The target is bacterial S-ribosylhomocysteine lyase.

Target sequence: MDKTMDKIASFTIDHLKLLPGIYVSRKDQAGDSLITTFDIRMTRPNYEPVLNTAEIHTIEHLGATYLRNHDSMKDHVIYFGPMGCRTGFYLLLSGDWNSADIVPLITGMFTFISGFEGEVPGACAKDCGNYLDMNLPMAKYVASKYLKEVLEGIDESRLIYPNA

Starting minibinder: QTTPDRLTTEEIEMFAAYPQNLRILYKQLGQFEHLAEQYEAIMAQVEAAGLESKDAKEEYKELSRGLKDVQKEIKKLEKKIAKASQ

Here is the predicted structure of the unmutated complex.
């Protein structure tokens, strides 16, 4: 048997070269709608610590709050959720978008998270299946880090998958 | 120590919240402390592999800055816990 097996599409990216950034992962036709899936990569795969589940959960709540209330983009937001490998988030938007098109949206979202004070929206037993699994200080730390190290002055090295 | 015969809904919620707030802060601190340990472990691996190349030196330096930033966040939480414990 051949030592190598055909990889599924999600494994074709060379994660050893992938930097934190914003990438178009795929575009899909769903009926009459085009769906753009974004890879919002927050940690460098295999080179630094992954995100903790509590901060992921906090970012999920705050990010969803921001996106669903965004003046111009809320009607395009289909889904925002964490990656299983805990190195970032997926964002699904209706429409045909490039990574550069959504840099302002993602910058606004992480600015909102990094400056957030008070109780995380939906962080109560009525609204959340695991409301105690939150870490706002950690979410704010990683949001600030992403803003400073990735989004400020972002260029093609963090907007287009390596070795595409 | 005796407990009241009957507690109001508000009193039950108050009792449940006091140790919960401090427990939440200690849990959050522990998660940051674990993150610091992860940085230290990766830094040890990079150092053991050798710091002769420019790439290895830069990687170690970036990890060291991350650890320093995490340690600052740990200090902030420790102050918050101390204040909440008064």

All structures here are computed, and their effects on binding are predictions that no experiment has checked.

Q: The first round applies Q20Y+Q31L+E73F to the starting design, our baseline. Binder Gln20 has no steady partner, Gln31 hydrogen-bonds to target Asn135, and Glu73 rests against target Tyr141. What happens?

A: Binding is predicted to diminish sharply, and the binder cannot be placed reliably. Leucine's side chain cannot hydrogen-bond to Asn135, which may contribute, but the three edits cannot be separated.

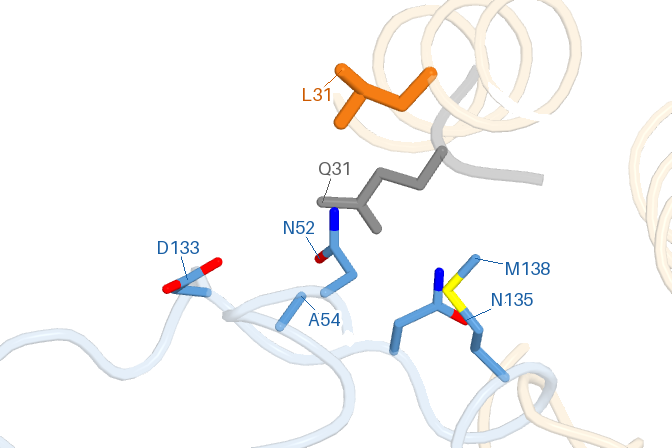
Q31L laid onto the earlier design's pose, with the old side chain gray, the new one orange, and target residues including Asn135 and Met138 blue. Each close-up shows one of several predicted models, with close polar atoms joined by dashes; the description keeps to bonds found in a majority of the models.

Q: What about Q28S+I42M+E73D? Binder Gln28 touches target Asn135 and Pro137, Ile42 meets target Glu48 and Pro49, and Glu73 lies against target Tyr141.

A: The predicted loss is large, with no dependable model of the complex. Serine and aspartate may fall short of their partners, or flexible methionine may fit less snugly than isoleucine.

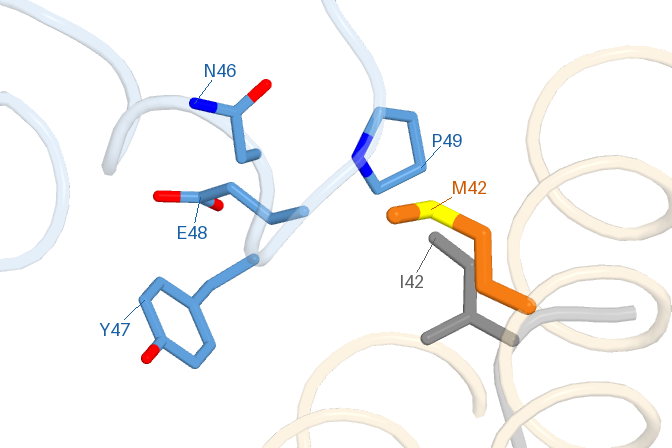
I42M beside target Glu48 and Pro49.

Q: Binder Leu35, on helix 3, nestles against target Pro49 and Met138. How does L35Q fare?

A: This edit alone brings a large predicted loss and leaves the binder's placement uncertain. Both partners are nonpolar, so a glutamine amide would probably shed water here without gaining hydrogen bonds in return.

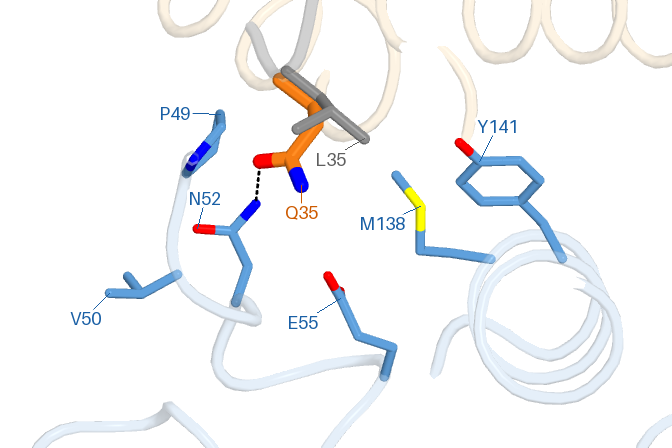
L35Q near target Pro49, Met138 and Tyr141.

Q: Binder Phe32 contacts target Pro137, Met138 and Tyr141, Gln28 touches target Asn135 and Pro137, and Gln20 has no regular partner. What does Q20A+Q28L+F32I do?

A: It is predicted to diminish binding greatly, and no convincing complex emerges. Losing the broad aromatic ring or the polar group at 28 could each be responsible.

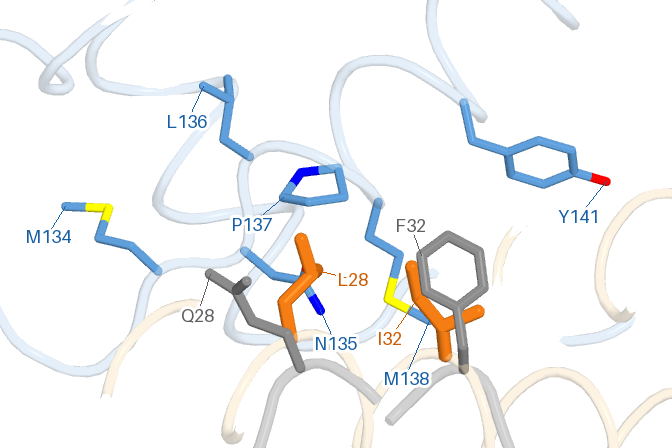
Q28L and F32I laid onto the earlier design's pose, near target Asn135, Pro137, Met138 and Tyr141.

Q: Q28N keeps the binder's amide but shortens the side chain lying along target Asn135 and Pro137. What follows?

A: A predicted loss, without a trustworthy bound arrangement. The chemistry is nearly unchanged, so reach seems to matter at this position.

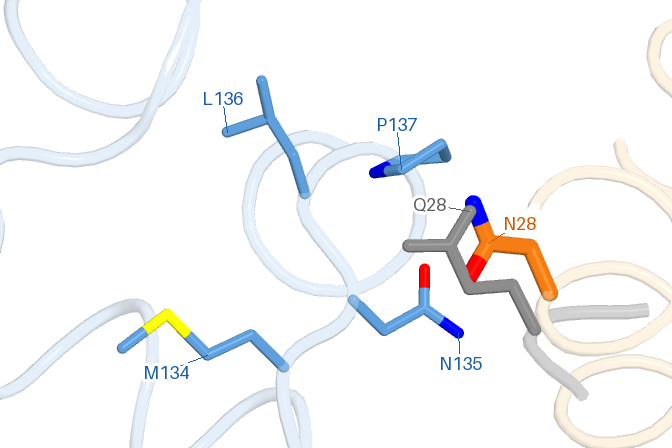
Q28N beside target Asn135 and Pro137.

Q: On helix 4, binder Glu62 makes no lasting contact with the target. What is the effect of E62Y?

A: It is predicted to boost binding and joins the baseline. Tyr62 hydrogen-bonds to target Glu48, Lys145 and Glu149, and also leans against Glu149. Its hydroxyl can both donate and accept hydrogen bonds, which likely suits this mostly acidic cluster better than another negative charge.

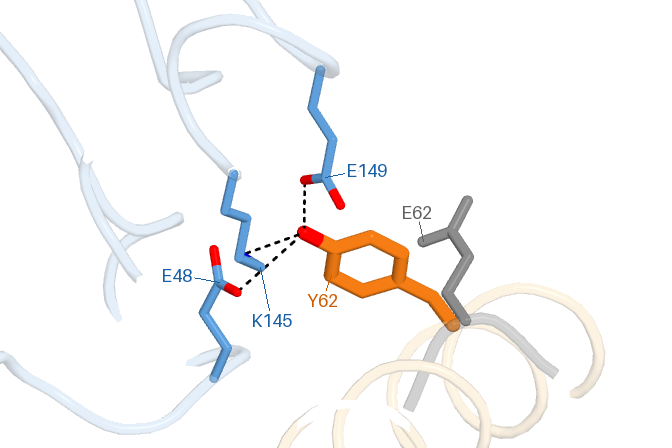
E62Y with target Glu48, Lys145 and Glu149.

Q: In this baseline, binder Lys27 forms a salt bridge with target Asp133 and a hydrogen bond to the backbone of target Leu132. Gln31 engages target Asn135 and Met138, and Tyr62 holds the charged cluster. How does K27R+Q31L+Y62N compare?

A: It gives a large predicted loss, and the binding geometry is unresolved. Asparagine probably cannot reach as tyrosine does, and leucine gives up a polar group, though no single edit can be blamed.

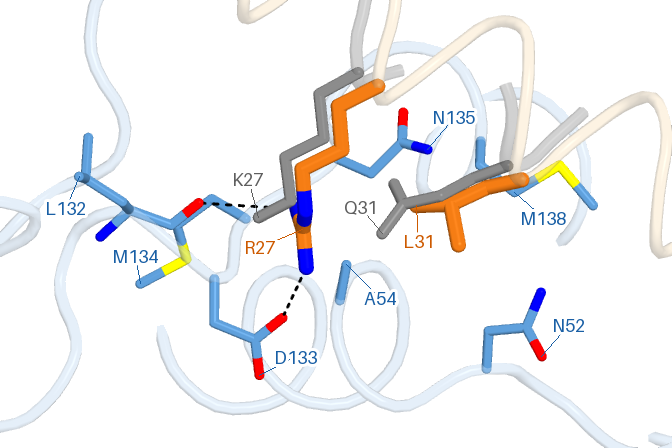
Q31L and K27R near target Leu132, Asp133, Asn135 and Met138.

Q: Binder Tyr39 sits against target Pro49. What comes of Y39V?

A: Binding is predicted to diminish. Val39 only grazes Pro49. Binder Gln28 gains a hydrogen bond to the target's Met134 backbone, but three binder-to-target contacts disappear: Lys27 to Leu132, Glu59 to Tyr47, and Tyr62 to Glu48. In this baseline, the smaller side chain may let the interface shift.

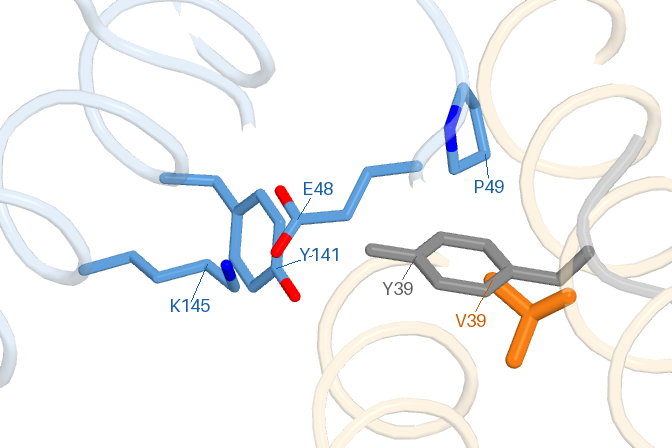
Y39V beside target Glu48 and Pro49.

Q: Binder Leu63 lies against target Glu48. Where does L63E lead?

A: To a predicted loss. Glu63 no longer contacts Glu48 and merely brushes target Tyr47, plausibly because the two carboxylates repel.

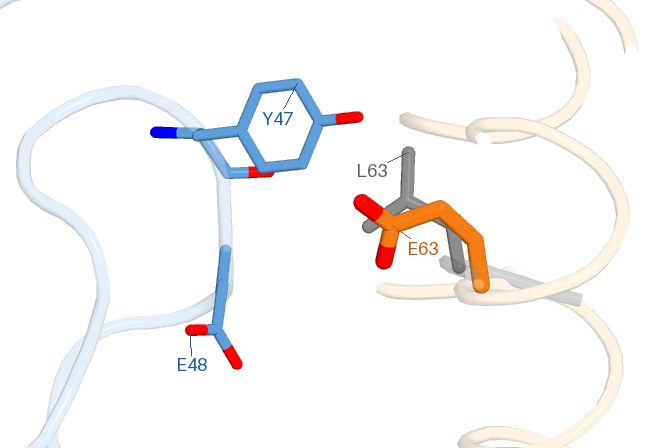
L63E with target Tyr47 and Glu48.

Q: Binder Asp55 has no consistent partner on the target. What does D55E change?

A: Predicted binding stays about level, so the baseline stands. Glu55 finds no steady partner either, and keeping the same charge away from the interface probably disturbs little.

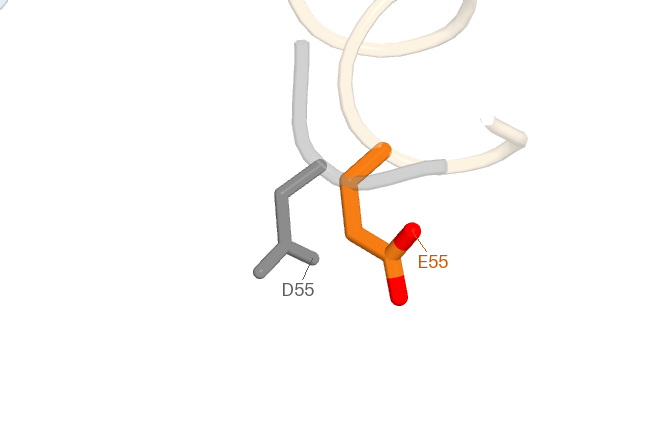
D55E, with no target residue close enough to draw.

Q: Binder Glu59 rests on target Tyr47. How does E59Q turn out?

A: It is a predicted gain and is carried forward. Gln59 keeps that contact and adds hydrogen bonds, through its own backbone to Tyr47 and to Tyr47's backbone. Binder Tyr62 loses its hydrogen bond to target Glu48 but settles against both Tyr47 and Glu48. The likely advantage is that an amide can donate a hydrogen bond and brings no negative charge near Glu48.

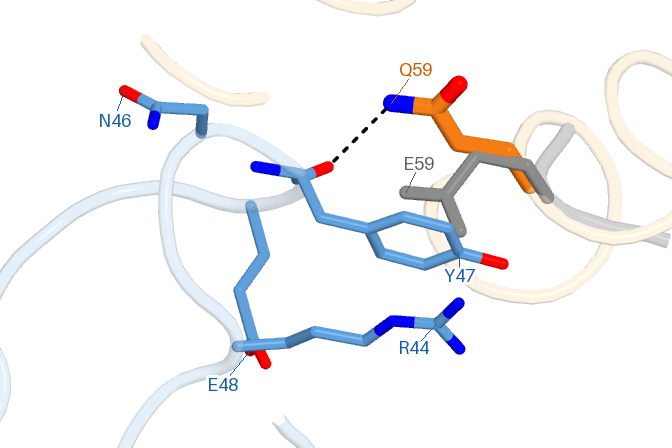
E59Q near target Asn46, Tyr47 and Glu48.

Q: Binder Gln31 hydrogen-bonds to target Asn135 and touches Met138. What about Q31T?

A: The edit is predicted to diminish binding. Thr31 preserves the hydrogen bond but loses Met138, while binder Gln38 gains a bond to target Asn52. The position seems to need both contacts, and threonine's branched shape may not allow that.

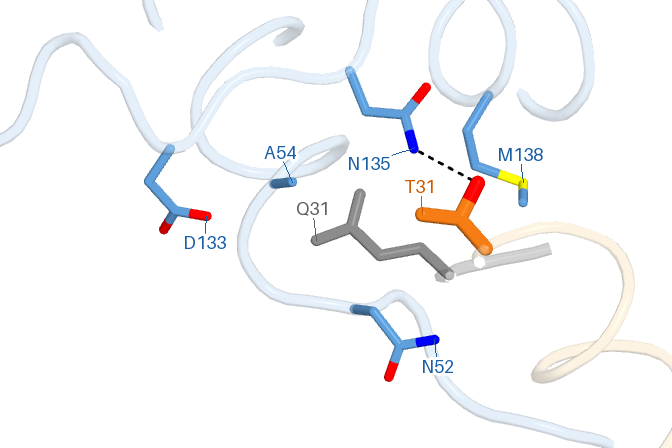
Q31T near target Asn52, Asn135 and Met138.

Q: Y39L replaces the binder's ring on target Pro49 with an aliphatic side chain. What is the result?

A: Little changes in predicted binding, and the baseline keeps tyrosine. Leu39 still meets Pro49, suggesting that this contact needs nonpolar surface more than a ring or hydroxyl.

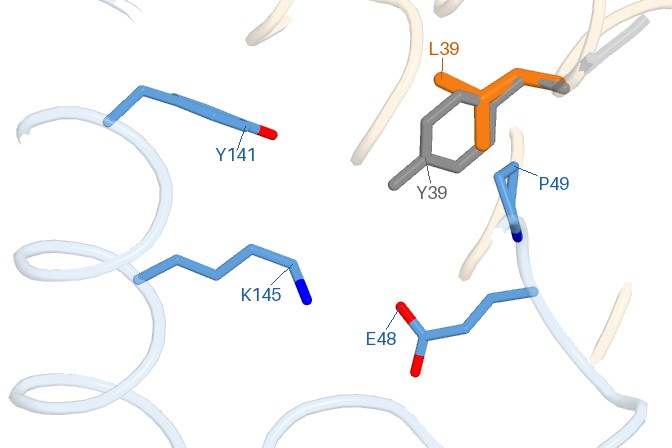
Y39L beside target Glu48 and Pro49.

Q: Binder Phe32 spans target Pro137, Met138 and Tyr141. How does F32I do by itself?

A: The predicted loss is large. Ile32 retains only Met138, and a new hydrogen bond from the binder's Gln28 backbone to target Asn135 does not compensate. Compact isoleucine apparently cannot cover the patch that the flat ring does.

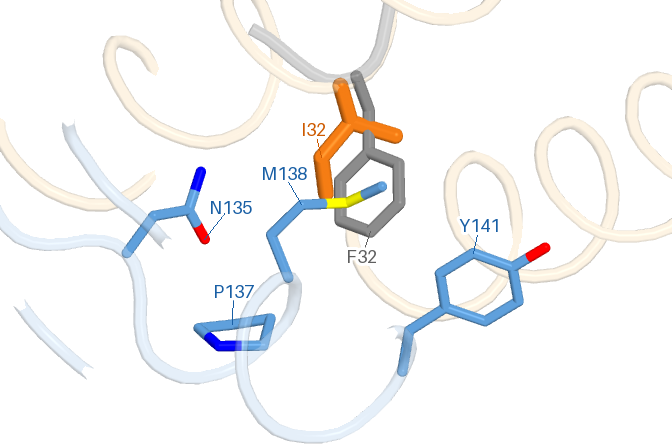
F32I with target Pro137, Met138 and Tyr141.

Q: This round applies Y39V to the baseline carrying Gln59, where binder Tyr39 still touches target Pro49. What happens here?

A: Predicted binding is essentially unchanged, and Tyr39 stays. This time valine keeps a proper contact with Pro49. The two valine variants differ only at position 59, so Gln59 may steady the interface enough to tolerate a smaller residue.

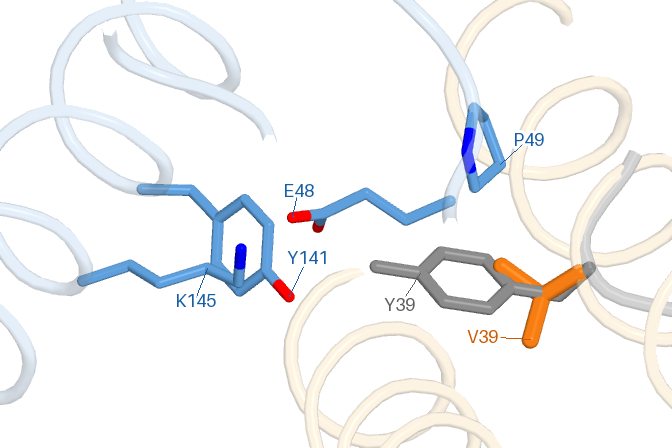
Y39V near target Pro49, Tyr141 and Lys145.

Q: What does I12P+Q28E+Q31D bring? Binder Ile12 sits in a loop without steady target contact, Gln28 touches target Asn135 and Pro137, and Gln31 engages target Asn135 and Met138.

A: The combination is predicted to boost binding and becomes the baseline. Glu28 and Asp31 keep the old contacts, Glu28's backbone adds a hydrogen bond to Asn135, and Pro12 remains unengaged. Binder Lys27 moves its hydrogen bond from the target backbone at Leu132 to Met134. Proline might stiffen the loop, and aspartate might accept a stronger hydrogen bond, but these small contact changes do not clearly explain the gain.

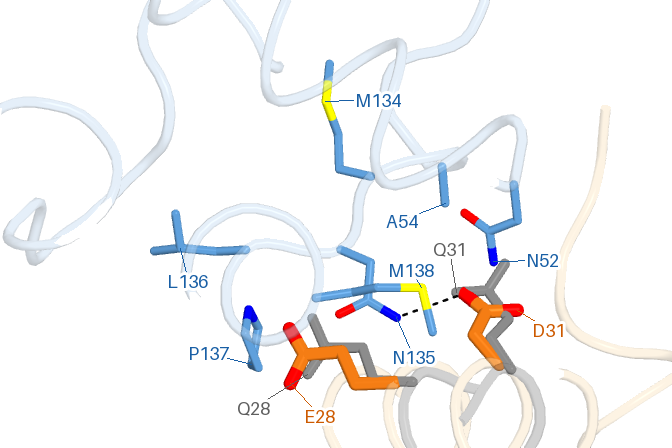
Q31D and Q28E near target Asn135, Pro137 and Met138.

Q: Binder Tyr39 and Ile42 share target Pro49, Ile42 also touches target Glu48, and Asp69 meets target Tyr141. How does Y39A+I42H+D69Y fare?

A: A large predicted loss follows, with no reliable placement of the binder. Alanine and histidine may strip nonpolar cover from Pro49, or the new tyrosine may crowd Tyr141.

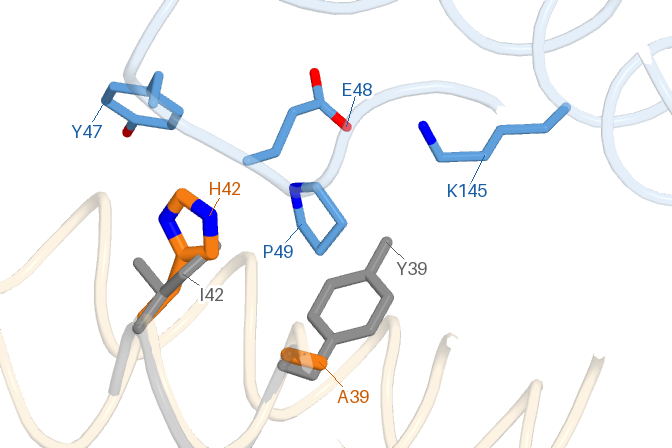
I42H and Y39A near target Tyr47, Glu48 and Pro49.

Q: Binder Thr3 has no stable target contact, Asp31 engages target Asn135 and Met138, and Gln59 hydrogen-bonds with target Tyr47. What comes of T3R+D31L+Q59M?

A: Binding is predicted to diminish steeply, and the modelled complex is too uncertain to read. Two interface side chains lose their polar groups, a plausible cause. Every variant with Leu31 fares poorly, though always alongside other edits.

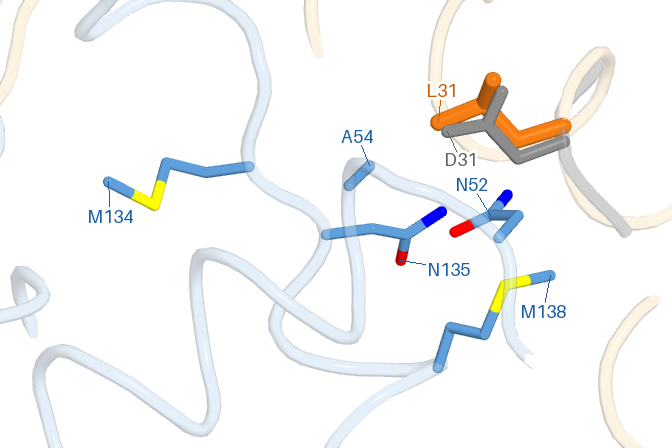
D31L laid onto the earlier design's pose, near target Asn135 and Met138.

The best design overall carries I12P+Q28E+Q31D+E59Q+E62Y, a large predicted gain over the start, and its interface is modelled with confidence.

Final sequence: QTTPDRLTTEEPEMFAAYPQNLRILYKELGDFEHLAEQYEAIMAQVEAAGLESKDAKEQYKYLSRGLKDVQKEIKKLEKKIAKASQ

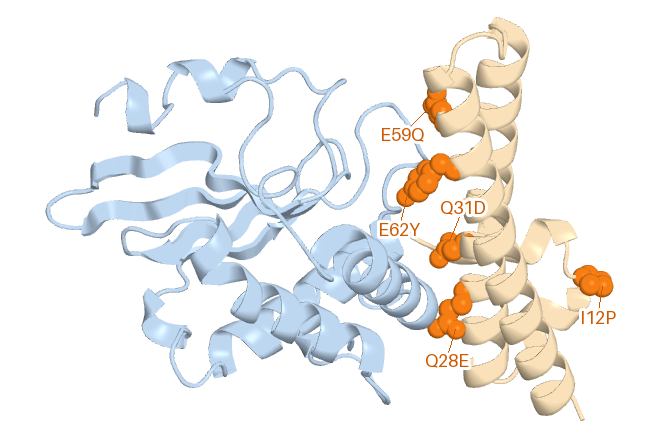
The whole final complex, with the target pale blue, the binder pale orange, and side chains that differ from the start as orange spheres.

The predictions favor a nonpolar center on binder helix 3: an aromatic Phe32 across target Pro137, Met138 and Tyr141, and Leu35 against target Pro49 and Met138. Binder Ile42 and position 39 add cover for Pro49, and once Gln59 is present, tyrosine, leucine and valine serve about equally at 39.

Around that center, they favor polar side chains that fit their partners. Binder Lys27, a long Glu28 and a hydrogen-bonding Asp31 meet the target from Asp133 to Met138, although the two acids are tested only together with Pro12. On helix 4, neutral Gln59 pairs with target Tyr47, and Tyr62 reaches target Lys145 and Glu149.

They argue against glutamate at binder positions 59, 62 and 63 near target Glu48, a polar residue at 35, losing the ring at 32, a shorter side chain at 28, and threonine or, less certainly, leucine at 31.